How does a small helical protein grip a surface where nonpolar side chains lie among charges of both signs? That is the problem posed by our target, an L,D-TPase catalytic domain-containing protein from Alphaproteobacteria, whose site mixes prolines, leucines and tyrosines with carboxylates and arginines across strands and loops.

The target sequence: MAQSLIVRSLSWRKTRGTLTLGSITVPCALGRSGTTRFKREGDGATPAGRFELLNVYYRPDRGHRPQTQLPLEPVTPDHGWCDDPGHVRYNRPVDLPFMASHEKMWRGDRLYDIVVVLDCNMHPAVKGWGSAIFFHIAREDYRPTEGCIAVAPEHMRLILSRLGPGDDMVVL

The starting design, an 80-residue minibinder: MINLKKFLSDKEFYKLLDVLQKILEKKLKEALEKNAGNYTGRKKAEYYLRRNRKIFEKARESGMFTLSQIYRLAFYVKEV

A model of the two together, with the target as the first chain:
Amino acid sequence: MAQSLIVRSLSWRKTRGTLTLGSITVPCALGRSGTTRFKREGDGATPAGRFELLNVYYRPDRGHRPQTQLPLEPVTPDHGWCDDPGHVRYNRPVDLPFMASHEKMWRGDRLYDIVVVLDCNMHPAVKGWGSAIFFHIAREDYRPTEGCIAVAPEHMRLILSRLGPGDDMVVL
Amino acid sequence: MINLKKFLSDKEFYKLLDVLQKILEKKLKEALEKNAGNYTGRKKAEYYLRRNRKIFEKARESGMFTLSQIYRLAFYVKEV
């Protein structure tokens, strides 16, 4: 019953790939450094491996809520994600204001209009082995990410409609 | 941000938190029971129960609820 999203890089372009769920295949953007089995904070690479899909954040002000069986939460302006390897909340959601290094999940661009949290370096989070590796919305030109996996908004909505707890992503 | 301590004594505030948490957790725990044979529904209810508890933990520490916290609490109960 569990399904896997299969992510492959293109042989001719390591920062672009395909994401496949059953009979559906869509283009995706990958990290600027390609993929790696040994992810480190700041290396710009998409981690290879198997990652459970945990929950979905979405912008309630930027379109209808996504249809999905994954747990869904609204992102709010005070929503952060700690990326400081030395902090006890490393690779965890935090409330803003927050005094250590973090991302803001309420962005000015549209990249985090829908964000799927991957179980990548979270249980437990190993210091410096990477944080904030999400499955999110790609830019229109599919420019490289800093390590996340990104697809077009319409593809994200289609894929999410097929996903639920226990499903995972496999990055080859 | 809603600072309830502007309107309530400390005693009144913490009593409100206890009552409110019990009410909201009851709804979320009922969702766990309704979904005993439904893996997806149970996992979602478990997720929202954890998120609910975290918000109350933070509210006890800070002495207040932010507007975002209130919105999220309502969202979780509505989702189940």

Every gain, loss and tie below is a computational estimate, and the structures too are computed rather than measured. The binder faces the target with its second and third helices. Each variant is made from the current lead, initially the starting design, and compared with it.

We begin on helix 2 with R51K, which appears severely detrimental to predicted binding. The binder's R51 lies against target E73 and forms a salt bridge with it, whereas the lysine variant cannot be placed reliably. Since the charge is conserved, the reach or hydrogen-bonding geometry of arginine probably matters.

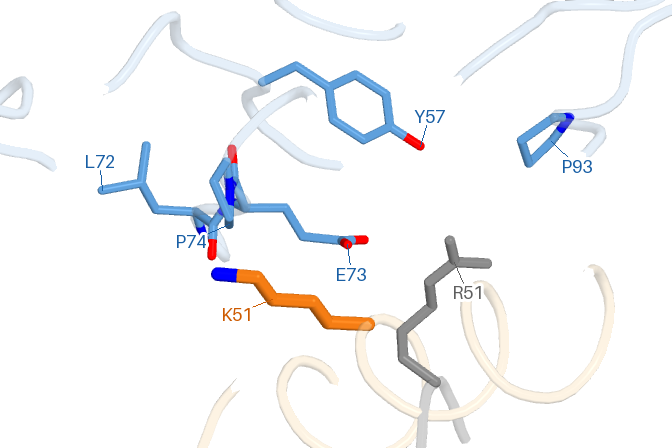
R51K overlaid on the earlier pose near target Y57, E73 and P93, with the old side chain gray, the new one orange and target residues blue. Here and below, any dashes link polar atoms that lie close in one sampled model; some don't hold up in repeat predictions, and the text doesn't count them.

When you put F75H into helix 3, predicted affinity holds. The phenylalanine rests against target Y58, L72, E73 and P74. Histidine keeps the P74 contact and hydrogen-bonds to the L72 backbone, perhaps compensating for the lost packing. A tie leaves the current lead in place.

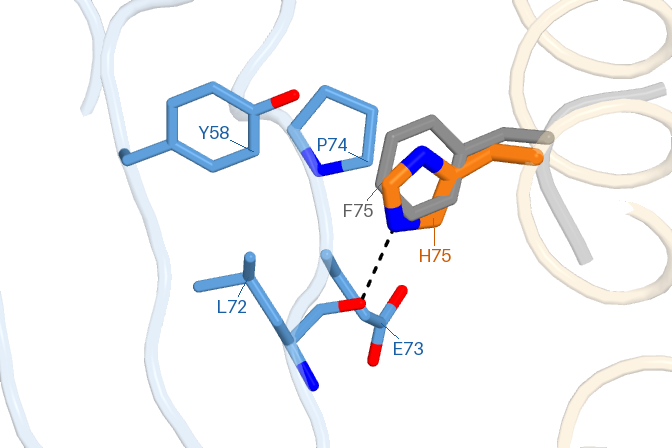
F75H beside target Y58, L72, E73 and P74.

Computationally, the binder carrying F75R binds far less favorably than the current lead. No dependable binding mode emerges. Arginine removes the ring that covers target L72 and P74 and may bring positive charge near target R65; given the tolerance for histidine, this position seems to prefer an aromatic ring.

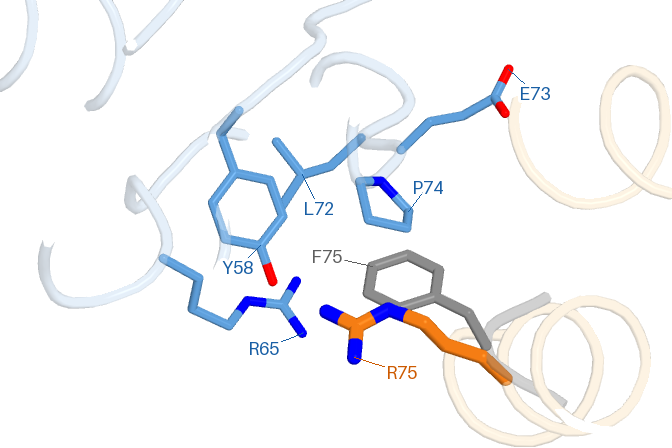
F75R overlaid on the earlier pose near target Y58, R65, L72 and P74.

R72Q, also on helix 3, appears detrimental to modelled binding. The arginine's salt bridge with target D95 gives way to a glancing contact with T76, and binder S68 loses its hold on target T76 and D78. A neutral amide is apparently a poor replacement beside these acidic residues.

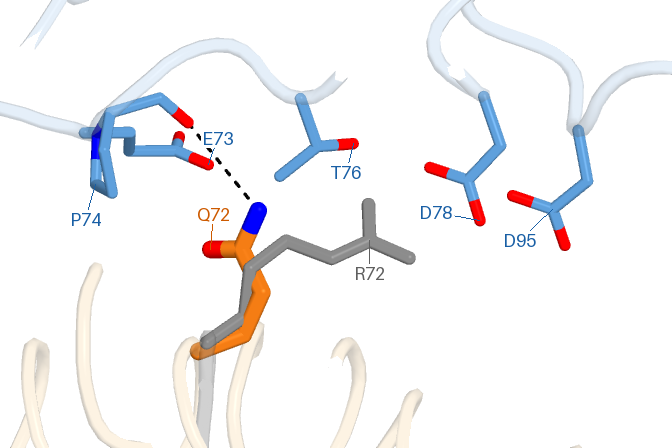
R72Q with target T76, D78 and D95.

When you put T40V and K58R into helix 2, predicted affinity rises. V40 touches target Q69 and P165 just as threonine does, though its nonpolar surface may suit proline better. R58 gives up the lysine's salt bridge with target D95 and approaches the like charge of target R89. These contacts do not explain the gain, and neither substitution can be credited alone. Both enter the current lead.

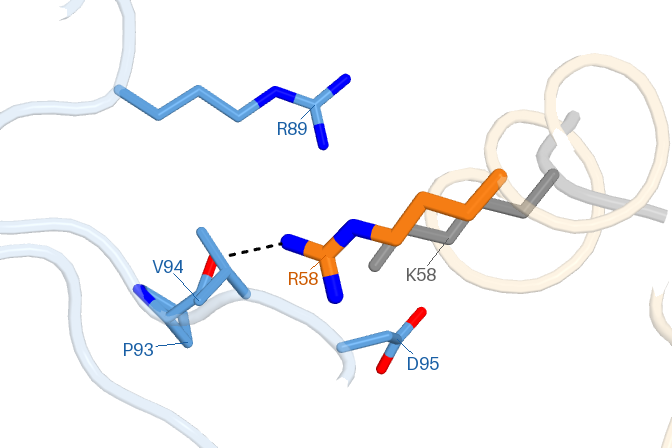
K58R near target R89, V94 and D95.

Computationally, the binder carrying Q69R and E79I on helix 3 binds comparably to the current lead. Binder Q69 only grazes target D78 and D95, while arginine forms salt bridges with both and a hydrogen bond to the L96 backbone. Isoleucine, however, forfeits the salt bridge from binder E79 to target R65. The effects may cancel, and neither substitution is kept.

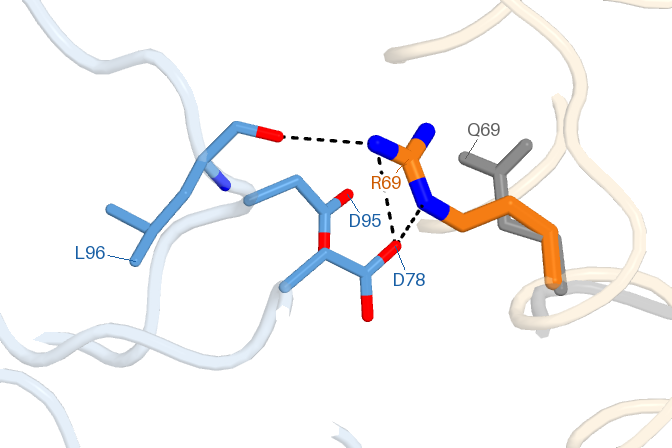
Q69R with target D78, D95 and L96.

The pair I23V and F75Y appears inconsequential for predicted binding. Binder position 23, on helix 1, has no lasting target contact with either residue. Y75 retains packing against target L72, E73 and P74, loses Y58, and hydrogen-bonds to R65 and the L72 backbone. Another aromatic ring thus seems acceptable, but the current lead stands.

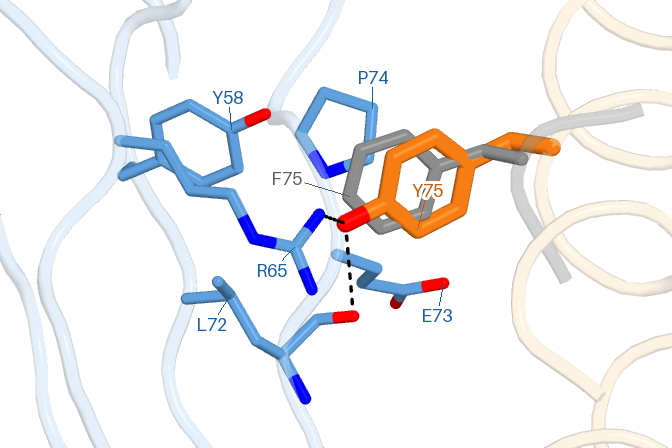
F75Y among target Y58, R65, L72, E73 and P74.

When you put K54D into helix 2, computed affinity rises. The lysine has no steady partner in the current lead, while aspartate forms salt bridges with target R89 and R92. Binder R58 also settles against R89. Reversing the charge plausibly turns an unwelcoming basic patch into a source of attraction, and D54 is carried forward.

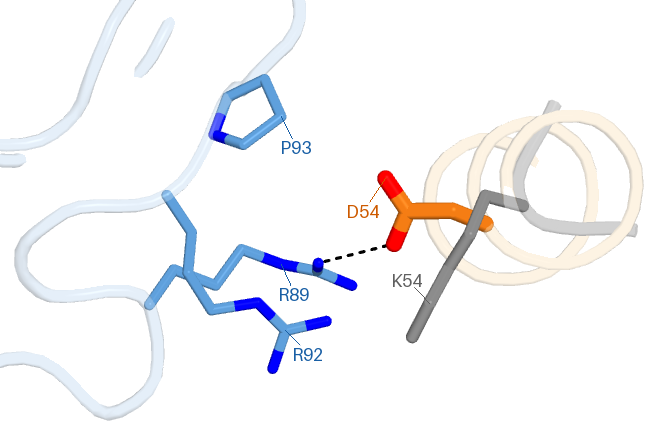
K54D beside target R89, R92 and P93.

Computationally, the binder carrying K43W and R58Y on helix 2 binds much less favorably than the current lead. In that lead, K43 leans on target P165, while R58 touches target R89 and V94 and now pairs with D95. The variant has no trustworthy placement. Added bulk or the lost salt bridge could be responsible, but we cannot separate them.

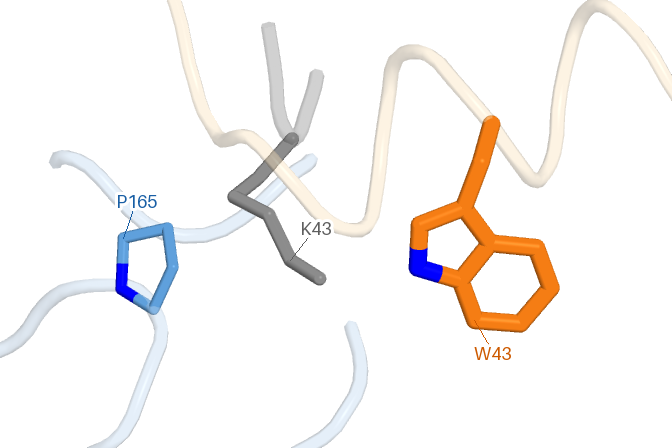
K43W overlaid on the earlier pose beside target P165.

Y71H with R72F, on helix 3, appears strongly detrimental to predicted binding. Binder Y71 covers target P74 and T76, and R72 touches T76 while bridging D78 and D95. Neither replacement maintains contact with the target, so the cost probably reflects losing packing and charge pairing together.

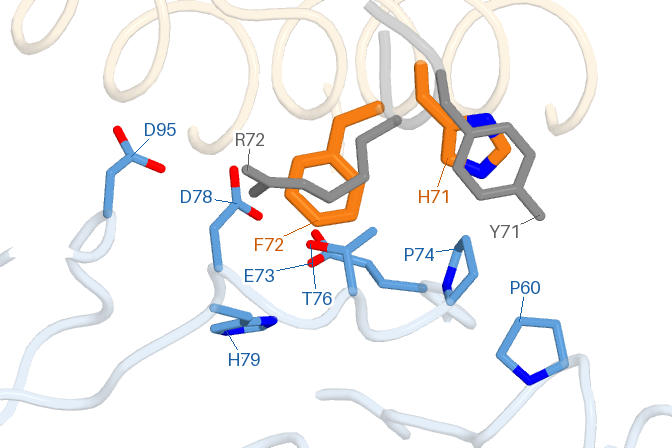
Y71H and R72F near target P74, T76, D78 and D95.

When you put Q69F into helix 3, modelled affinity is essentially unchanged. Glutamine hydrogen-bonds to target D95, whereas phenylalanine only rests against it. Packing gained elsewhere, including binder Y48 on target P71, may offset the missing bond. The substitution is not retained.

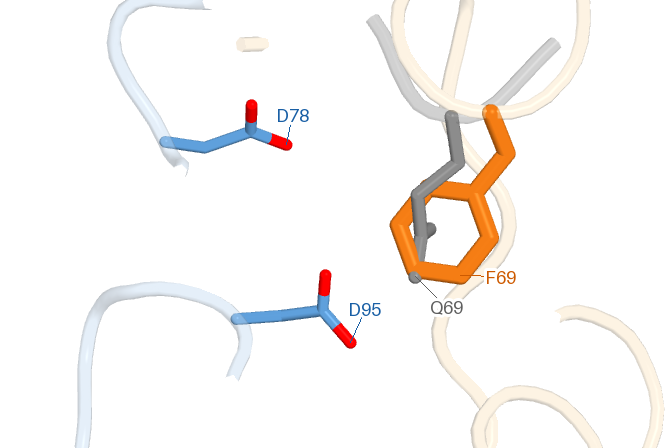
Q69F beside target D78 and D95.

Computationally, the binder carrying Y47N and R72H fares far worse than the current lead. Y47, on helix 2, lies across target N55, P71 and E73 and hydrogen-bonds to N55 and E73. Asparagine lacks that ring, and a short, mostly neutral histidine is unlikely to reproduce the arginine's salt bridges with target D78 and D95. Either loss could explain why the variant finds no convincing orientation.

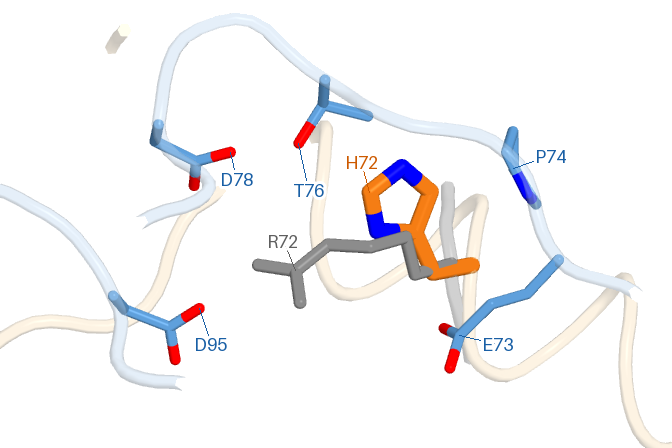
R72H overlaid on the earlier pose near target T76, D78 and D95.

Y47F with Q69H appears beneficial to predicted binding. F47 keeps the packing against target N55, P71 and E73 without the tyrosine's hydrogen bonds, and H69 preserves the glutamine's hydrogen bond to target D95. Binder Y48, R51 and F75 gain packing, but they do so with Q69F too, so that alone is no explanation. The hydroxyl seems dispensable, although the credit belongs to the pair, and both join the current lead.

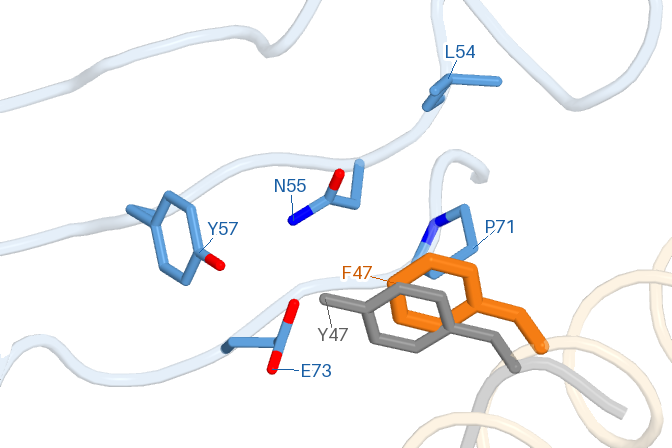
Y47F with target N55, P71 and E73.

When you put T66I and R72S into the binder, predicted affinity falls sharply. In the loop before helix 3, I66 packs against target D78 and D95, where threonine merely brushes D78. S72 loses the salt bridges to both, and binder S68 loses its hydrogen bonds to target T76 and D78. Nonpolar contact probably serves these carboxylates poorly.

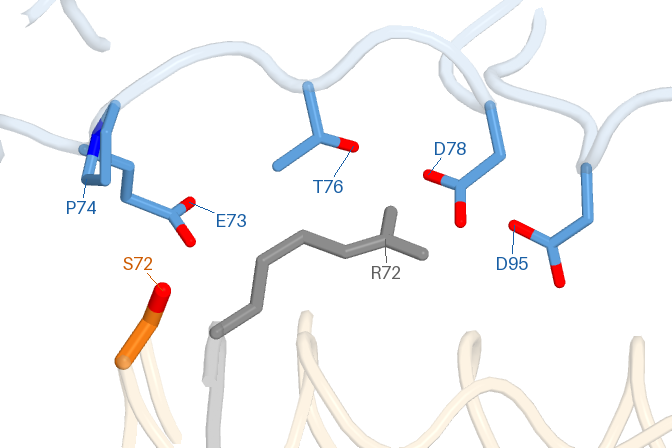
R72S near target E73, P74, D78 and D95.

Computationally, the binder carrying K44A and R58G on helix 2 binds less favorably than the current lead. Alanine scarcely reaches target P71, on which the lysine rests. Glycine abandons the arginine's contacts with target R89 and D95, and the salt bridge from binder D54 to R89 also disappears. Glycine may additionally loosen the helix.

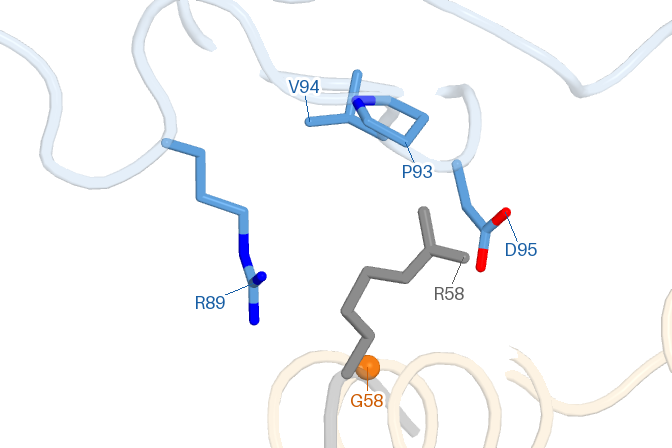
R58G near target R89, V94 and D95.

R72I with E79K, on helix 3, appears detrimental to computed binding. Isoleucine still touches target T76 but cannot pair with D78 or D95, while K79 replaces a salt bridge to target R65 with a like charge. Both plausibly spoil the charge match, and neither is kept.

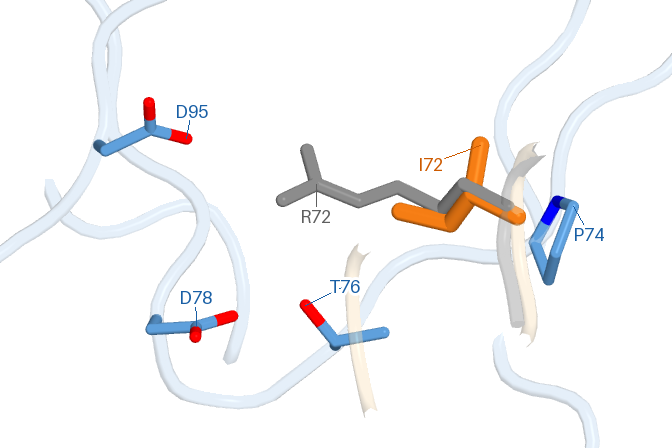
R72I with target T76, D78 and D95.

The best design overall carries T40V, Y47F, K54D, K58R and Q69H. It is predicted to bind far better than the start, with a confidently modelled interface.

Its sequence: MINLKKFLSDKEFYKLLDVLQKILEKKLKEALEKNAGNYVGRKKAEFYLRRNRDIFERARESGMFTLSHIYRLAFYVKEV

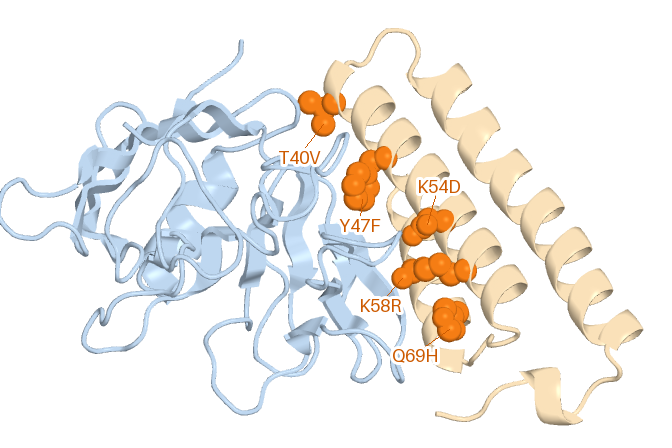
The final complex, with the target pale blue, the binder pale orange and side chains that differ from the start as orange spheres.

What does this target want? The predictions favor aromatic rings at binder positions 47, 48, 71, 75 and 76, covering the target's P71 to P74 stretch, although 48 and 76 are never varied. Phenylalanine suffices at 47, and 75 accepts phenylalanine, histidine or tyrosine. Valine at 40 and histidine at 69 are favored only as members of pairs.

Around those rings, the predictions favor matched charges: arginine at binder 51 for target E73, arginine at 72 for D78 and D95, and aspartate at 54 for R89. Less directly, they support arginine at 58 for target D95 and glutamate at 79 for target R65. They argue against lysine at 51, arginine at 75 and replacing binder R72, since every variant lacking it falls behind.